User: The target is an FHA domain-containing protein from Psathyrellaceae.

Target sequence: MPTLFINLSPAKDSFAFTPKHLNLSNGPIILGSADQTGTQGEPSRESLPHNGWFGPLPTPPPSKKSSNPVEEIYPLSLSAMHAKIWMQGGKVFISDMGAAFKTFVNGACVTNEMELRSGDLLALGSKIPRNRNTPAHITDDQLKPLVAVITIS

Starting binder: NYKKMMKKLAKLAKKVVKKLMKKNGGEVTLKEFLKAMKKLLPKLPPIYKRSLYQIFFFVLAEIEAEN

Predicted complex (target, then binder):
């Protein structure tokens, strides 16, 4: 049985991320925002090279010793459960899980399941325009979508 | 279902943002939005609380596109 991997490499102007190497042979993988805090009954979603969790999130919980909160940088357009990828019949498919900023493959909005192919540009979210209601501490990087070049092997 | 909850949150958030903008002469802060949403949904599970940040910016973009 062939093993099927998908690589996600950051595209130009993407929110910065370390490339992913995801094994689809063991079932679907959810792509979404990382969450390292984990609570009773809610497992943490730590960002690792072999999972679909992106970005350094969330703000660390307050400890019993006071400390200044660590500044968080994360892609604002990336939902916690953004998209799902899976293999079927030797092909790789993606669907959007109800993300507010949507999912795009080569600029086309994913409304149903869609096949991914090597060379495709996958956008998790879309660019958020800066305006007078945008808080001053929000960086240009946080307004960028997460855009990946897809390689299937 | 996560997808259904996200749709409900986006609809509610849009109403909240529009109400706050009307009250504040076309402006709204993230802090005001989060306070209003916390009051309306005090038992929101943690996975959805982080989504409120994203939804705020989504709703702001939608409203600006309408104008």
């Amino acid at each position: 049985m062939p093993t099927l991997f998908i690589n996600l490499s950051p595209a130009k102007d993407s929110f910065a991320f370390t490339p992913k190497h995801l094994n689809l042979s063991n079932g679907p993988i959810i792509l979404g925002s990382a969450d390292q805090t984990g609570t009773q009954g809610e497992p943490s979603r730590e960002s690792l090279p072999h999972n679909g969790w992106f970005g350094p999130l969330p703000t660390p919980p307050p400890s019993k010793k006071s400390s200044n909160p660590v500044e968080e940088i994360y892609p604002l357009s990336l939902s916690a459960m953004h998209a799902k990828i899976w293999m079927q019949g030797g092909k790789v498919f993606i669907s959007d899980m109800g993300a507010a900023f949507k999912t795009f493959v080569n600029g086309a909005c994913v409304t149903n399941e869609m096949e991914l192919r090597s060379g495709d540009l996958l956008a998790l979210g879309s660019k958020i325009p800066r305006n007078r209601n945008t808080p001053a501490h929000i960086t240009d990087d946080q307004l960028k979508p997460l855009v990946a070049v897809i390689t299937i092997s | 279902n996560y997808k259904k909850m996200m749709k409900k949150l986006a609809k509610l958030a849009k109403k909240v943002v529009k109400k706050l903008m009307k009250k504040n002469g076309g402006e709204v802060t993230l802090k005001e939005f989060l306070k209003a949403m916390k009051k309306l949904l005090p038992k929101l599970p943690p996975i959805y609380k982080r989504s409120l940040y994203q939804i705020f910016f989504f709703v702001l973009a939608e409203i600006e596109a309408e104008n």

Expert: All the structures and binding outcomes here are computed predictions, not measurements.

User: What does F56M do in the binder's third helix?

Expert: It is predicted to be neutral. Phe56 only grazes target Asn133, and methionine finds no lasting partner, so the ring seems dispensable. Contacts gained elsewhere bring no clear benefit, and the starting design remains the parent sequence.

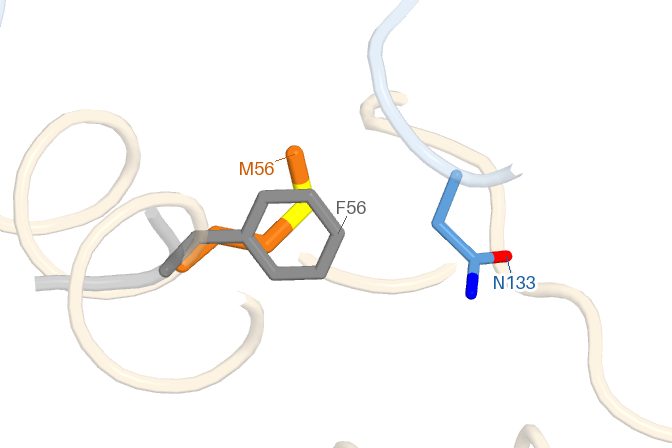
F56M beside target Asn133, with the old side chain gray, the new one orange and target residues blue. Dashes in these pictures mark polar contacts in a single prediction; the text goes by what most predictions agree on, which may be fewer bonds.

User: What about F56Y with E64D, in the same helix?

Expert: Predicted binding is about the same, so neither is kept. Tyr56 adds a hydrogen bond to the backbone of target Asn133, while the shorter Asp64 loses glutamate's hydrogen bond to target Asn131. These may cancel, or both may matter little.

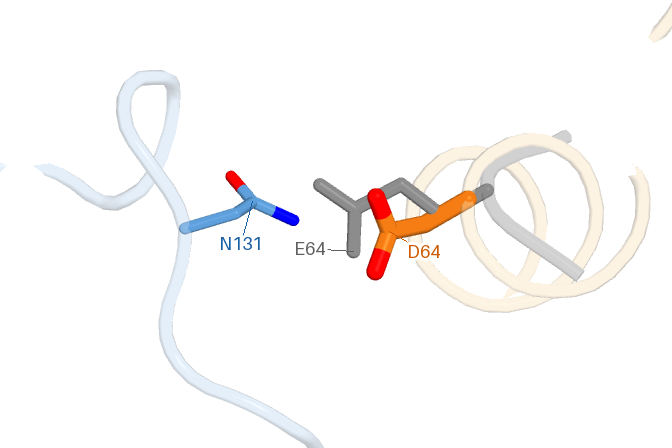
E64D near target Asn131.

User: How does the charge reversal R50E fare?

Expert: It is predicted to boost binding and enters the parent sequence. Binder Arg50 forms a salt bridge with target Glu72; Glu50 pairs with target Arg45 instead, despite lying near the negative Asp35. Binder Gln54 also gains a hydrogen bond to target Ser79. The new pairings may outweigh the repulsion.

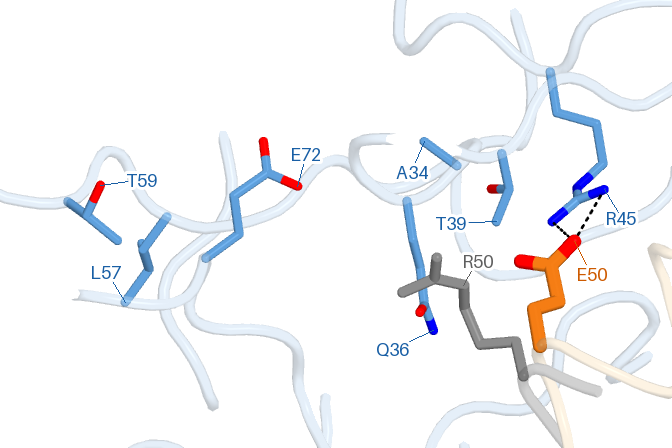
R50E among target residues including Arg45 and Glu72.

User: And Y2F, E27Q and F57Y together?

Expert: This candidate is a poorer predicted binder, with no reliable placement on the target. In the parent, Tyr2 in the first helix hydrogen-bonds to the backbone of target Met81, loop residue Glu27 pairs with target Arg132, and Phe57 nestles against target Leu76, Ile128, Pro135 and Ile138. Removing a hydroxyl, removing a charge or putting a hydroxyl into that greasy patch could each hurt.

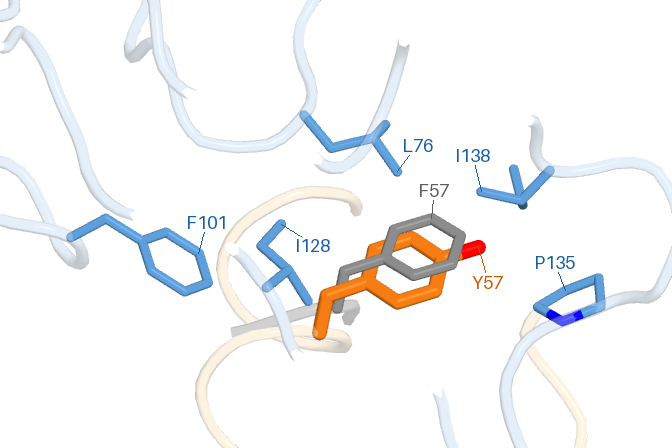
F57Y with target Leu76, Phe101, Ile128, Pro135 and Ile138.

User: What happens with E27P, Y53D and F58N?

Expert: Predicted binding is far weaker, and the binder's position becomes uncertain. The mutations remove Glu27's charge pairing with target Arg132, along with the rings of Tyr53, which rests on target Leu76, and Phe58, which covers target Ala100 and Phe101. Small polar replacements probably cover those nonpolar surfaces poorly, though the causes can't be separated.

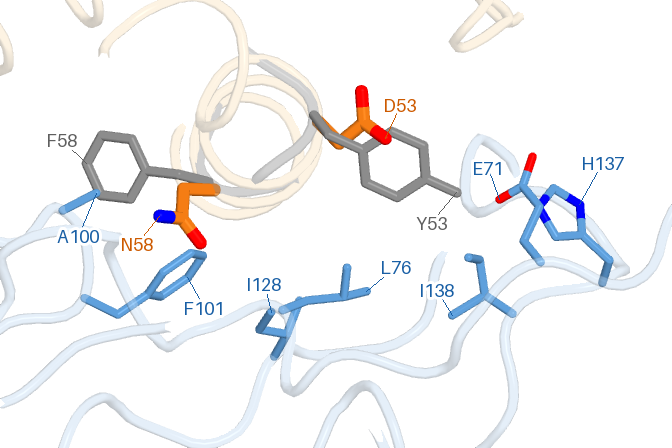
Y53D and F58N laid onto the earlier pose, near target Leu76, Ala100 and Phe101.

User: How about G26P with E64R?

Expert: The pair is predicted to be strongly deleterious, leaving no dependable binding arrangement. In the parent, the loop backbone at Gly26 hydrogen-bonds to target Asn133, while Glu64 only brushes target Asn131. Proline restricts the backbone and lacks an amide hydrogen, so it may disrupt the loop, but arginine could also contribute.

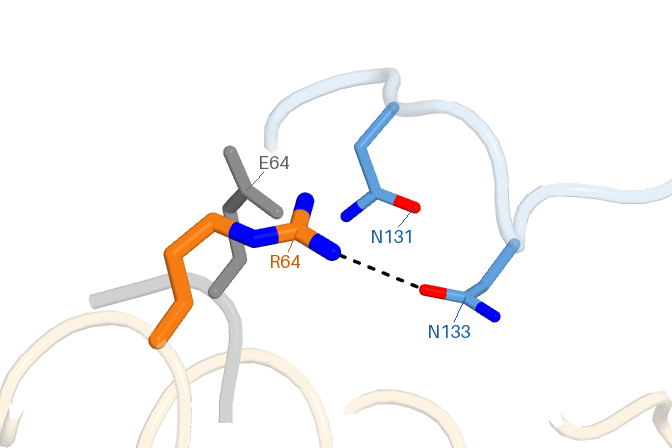
E64R near target Asn131 and Asn133.

User: What does A61N do alone?

Expert: It is predicted to be neutral and is not retained. Like alanine, asparagine at this third-helix position leans on target Pro129, so there seems to be room for a somewhat larger, polar group. Binder Phe57 picks up target Thr134, while binder Tyr53 leaves target Leu76.

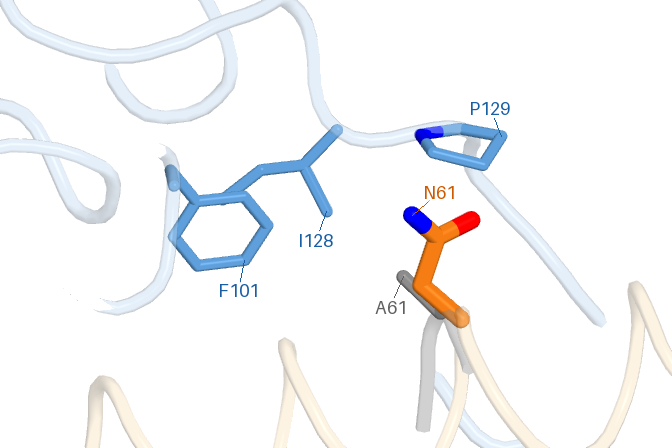
A61N with target Phe101, Ile128 and Pro129.

User: And the neighboring mutations F56K and F57R?

Expert: This candidate is predicted to bind far worse, and cannot be placed with confidence. In the parent, Phe56 touches target Pro135 and Phe57 fills the hydrophobic patch around target Leu76 and Ile128. Since position 56 tolerates other replacements, burying a charge at 57 is the likelier problem.

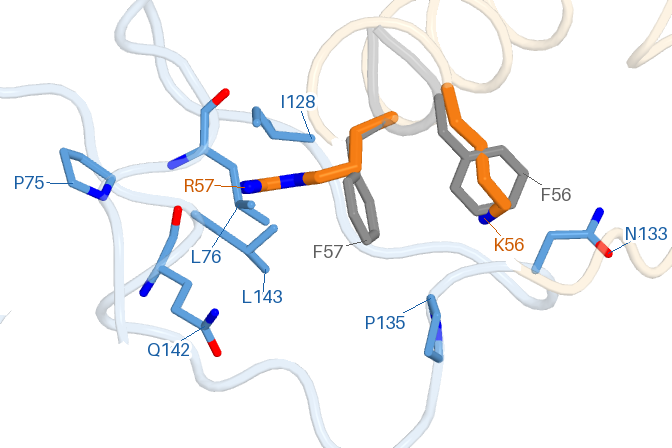
F56K and F57R laid onto the earlier pose, near target Leu76, Ile128 and Pro135.

User: What comes of P46K and S51D, early in the third helix?

Expert: Predicted binding is stronger, and both join the parent sequence. Binder Ser51 makes only faint contact with target Ala80, whereas Asp51 hydrogen-bonds to its backbone and sits against target Ser79. Lys46 just reaches target Thr39, where proline has no regular partner. Binder Gln54 loses a hydrogen bond to target Leu76. A carboxylate suits a backbone amide, so Asp51 plausibly helps, though it isn't tested alone.

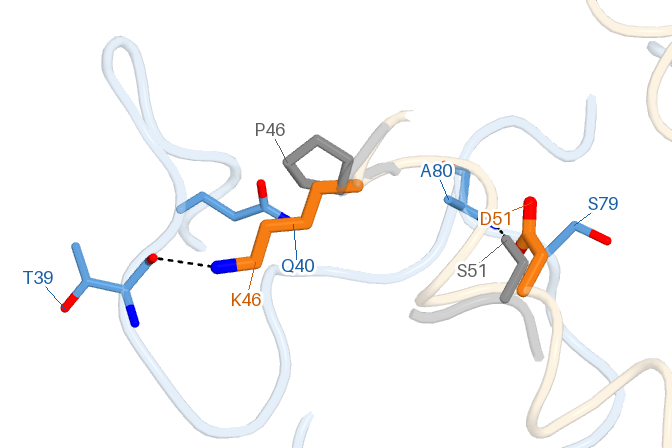
P46K and S51D with target Thr39, Gln40, Ser79 and Ala80.

User: How do K3N, D51W and F58W fare?

Expert: They are predicted to diminish binding sharply, and no trustworthy complex emerges. In the parent, Lys3 lies along target Met97 and Gly98, Asp51 bonds to target Ala80, and Phe58 covers target Ala100 and Phe101. Asparagine has less reach than lysine, and the bulky tryptophans may crowd the interface.

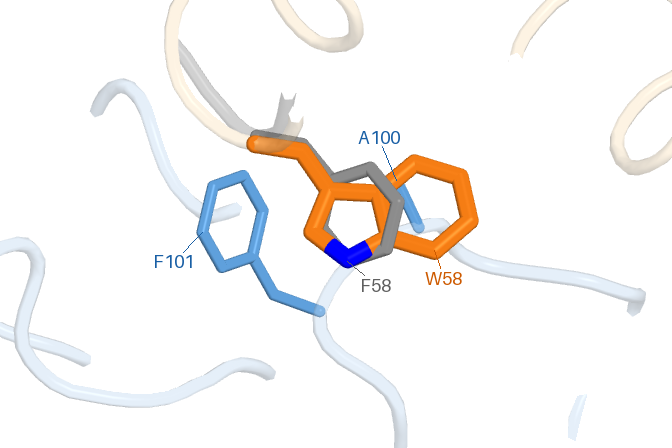
F58W beside target Ala100 and Phe101.

User: What about I47W, Y53H and F57D?

Expert: This is a much poorer predicted binder, with an unresolved position on the target. The parent's Ile47 fits against target Ala80 and Met81, where tryptophan may be too large, while Tyr53 now has no consistent partner. Aspartate at 57 would put a charge against target Leu76, Ile128 and Ile138, a likely but unproven cause.

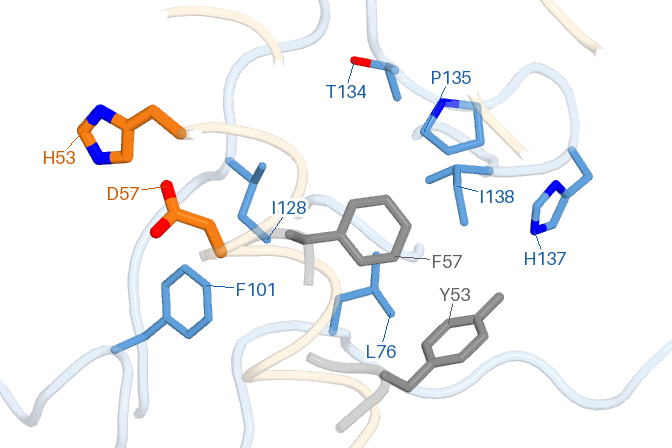
F57D and Y53H near target Leu76, Ile128, Pro135 and Ile138.

User: And Y53H with Q54V and F58K?

Expert: The combination is predicted to be beneficial and becomes the parent sequence. Binder Gln54's hydrogen bonds to target Leu78 and Ser79 give way to Val54's close fit against target Ser77 and Phe101. Lys58 preserves phenylalanine's contacts with target Ala100 and Phe101, presumably through its long carbon chain, and His53 lightly meets target Gln36 and Leu76. Binder Phe57 also reaches target Phe101. Better nonpolar packing may explain the gain, but no single mutation can take the credit.

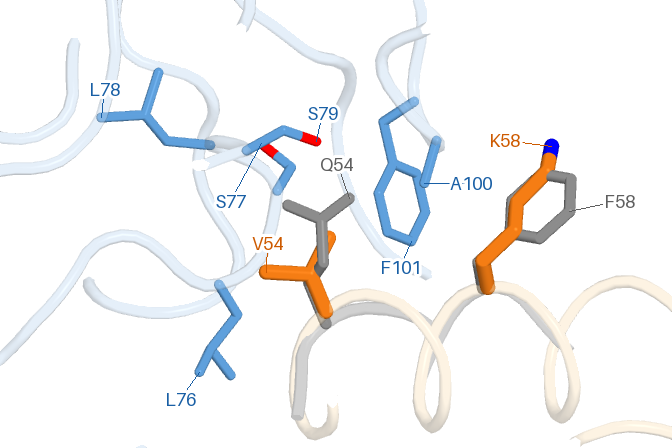
Q54V and F58K with target Ser77, Leu78, Ser79, Ala100 and Phe101.

User: What do K3Q, L30V and F57E do?

Expert: Predicted binding is much weaker, with no convincing docked structure. The parent's Lys3 lies against target Met97 and Gly98, and Leu30, in the second helix, skims target Pro135. Either change could matter, but replacing Phe57 with a charge again suggests that its hydrophobic patch needs nonpolar cover.

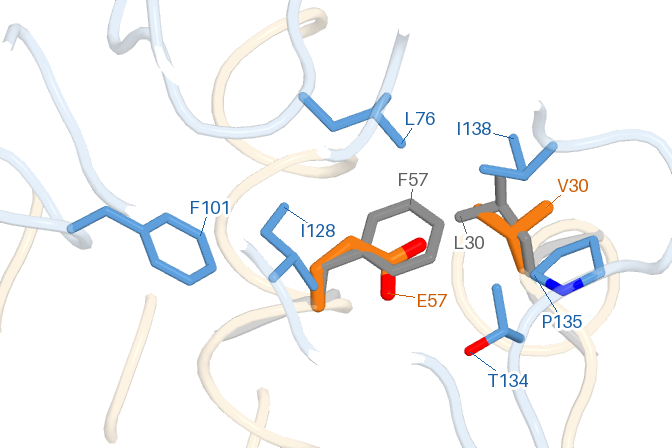
F57E and L30V laid onto the earlier pose, near target Leu76, Ile128 and Pro135.

User: How about E32Q with E50K?

Expert: This candidate is a better predicted binder, and both mutations carry forward. Second-helix position 32 has no persistent target contact either way. Binder Lys50 gives up glutamate's salt bridge with target Arg45 but turns the repulsion from target Asp35 into a salt bridge. Binder Val54 gains target Leu76, while Phe57 lets go of target Phe101. Since arginine at 50 fares worse than glutamate earlier, the particular pairing seems to matter more than positive charge alone.

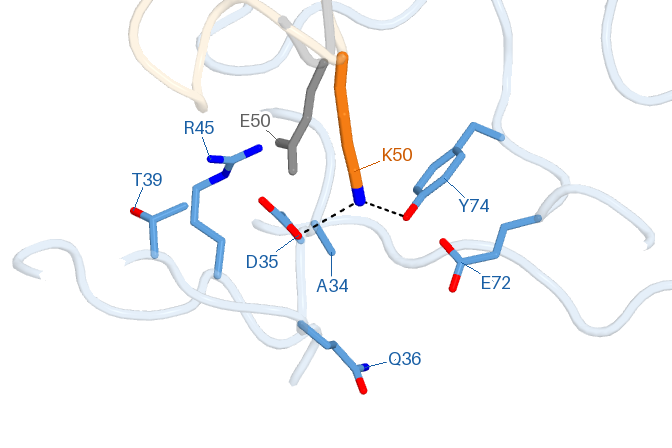
E50K among target residues including Asp35, Arg45 and Glu72.

User: What happens with V16I and K50E?

Expert: They are predicted to diminish binding, so the parent stands. Neither valine nor isoleucine at first-helix position 16 engages the target. Glu50 regains target Arg45 but again faces the like charge of Asp35, and binder Val54 loses target Leu76 and Ser77. This supports lysine at 50, although an internal effect of Ile16 remains possible.

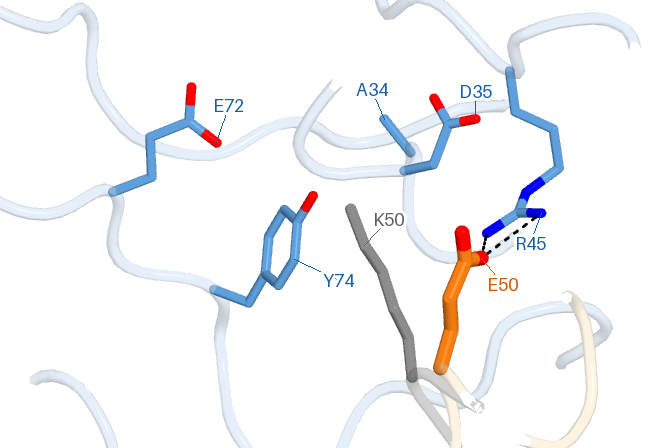
K50E with target residues including Asp35 and Arg45.

User: And E64S, near the binder's end?

Expert: Predicted binding is essentially unchanged, and the mutation is left out. Both side chains make only glancing contact with target Asn131. Binder Gly26 gains a backbone hydrogen bond to target Arg132, while Lys50's bridge to target Asp35 disappears, so that bridge may not be essential.

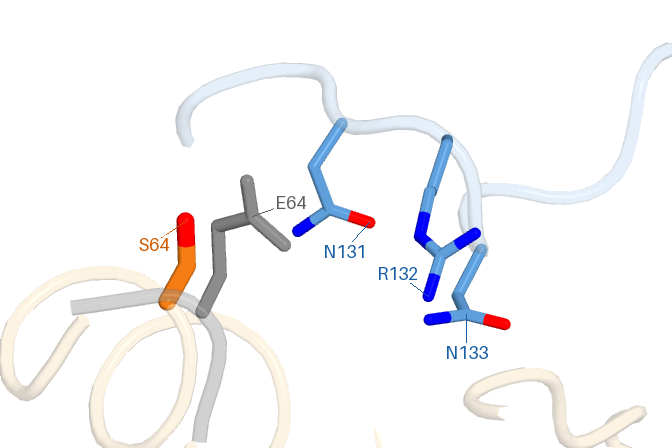
E64S near target Asn131, Arg132 and Asn133.

User: What about M6E with N67K?

Expert: The candidate is predicted to bind worse. First-helix Met6 lightly touches target Ser79, Gly98 and Ala100, whereas Glu6 only grazes Gly98. Terminal position 67 has no stable partner in either form. Binder Tyr2, Asp51 and Val54 each lose some contact around target Ala80 or Leu76, so a charge at 6 may unsettle its neighbors.

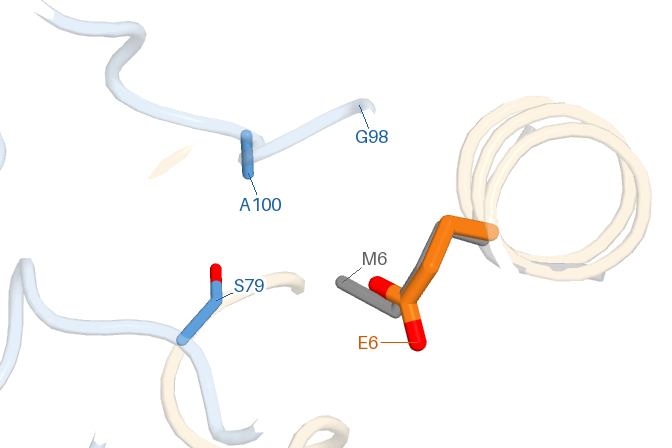
M6E with target Ser79, Gly98 and Ala100.

User: How do M21H and D51H fare?

Expert: Predicted binding is far weaker, and the binder sits differently on the target. Binder His51 loses aspartate's hydrogen bond to the backbone of target Ala80 and only skirts target Glu71. First-helix His21 loses methionine's slight contact with target Asn133. Losing the Asp51 anchor may drive the shift, though His21 could also disturb the fold.

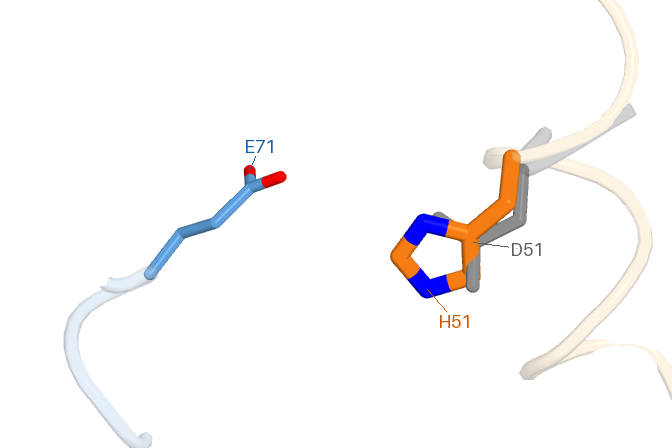
D51H near target Glu71, with the old binder laid onto the new pose.

User: Which design is best overall?

Expert: The candidate that adds E32Q and E50K. It is a far better predicted binder than the start, with a confidently modelled interface, and carries E32Q, P46K, R50K, S51D, Y53H, Q54V and F58K.

Final sequence: NYKKMMKKLAKLAKKVVKKLMKKNGGEVTLKQFLKAMKKLLPKLPKIYKKDLHVIFFKVLAEIEAEN

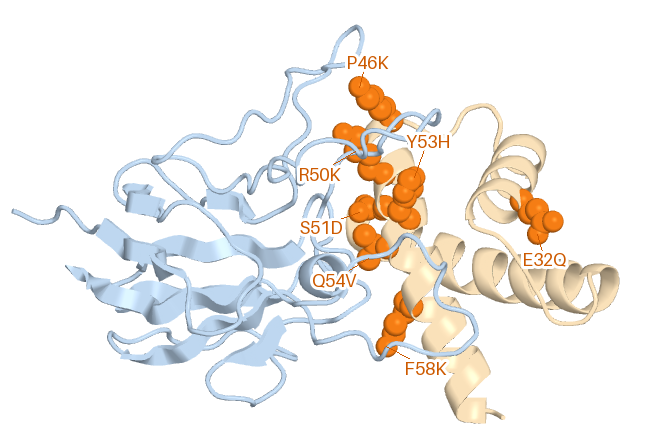
The final complex, with the target pale blue, the binder pale orange and side chains that differ from the start as orange spheres.

User: So what does this target want from a binder?

Expert: The predictions favor a third helix that lays nonpolar surface across the target's loops: Phe57 against target Leu76, Ile128, Pro135 and Ile138, compact Val54 against Leu76, Ser77 and Phe101, and a long or aromatic side chain at 58, lysine or phenylalanine, over Ala100 and Phe101.

Beside this, they favor well-matched polar groups: binder Asp51 at the backbone of target Ala80, Lys50 near target Asp35, and Lys46, which in the final model bonds to the backbone of target Gly38. Binder Tyr2 and Ile47 hold the region around target Met81, Lys3 lies along target Met97 and Gly98, and Leu60 meets target Asn133. Binder positions 56, 61 and 64 tolerate modest changes.

The predictions disfavor charge at 57 or 6, large rings at 47 or 51, asparagine or tryptophan at 58, and proline at 26 or 27. These warnings all come from combined mutations, with the most consistent evidence pointing to keeping Phe57.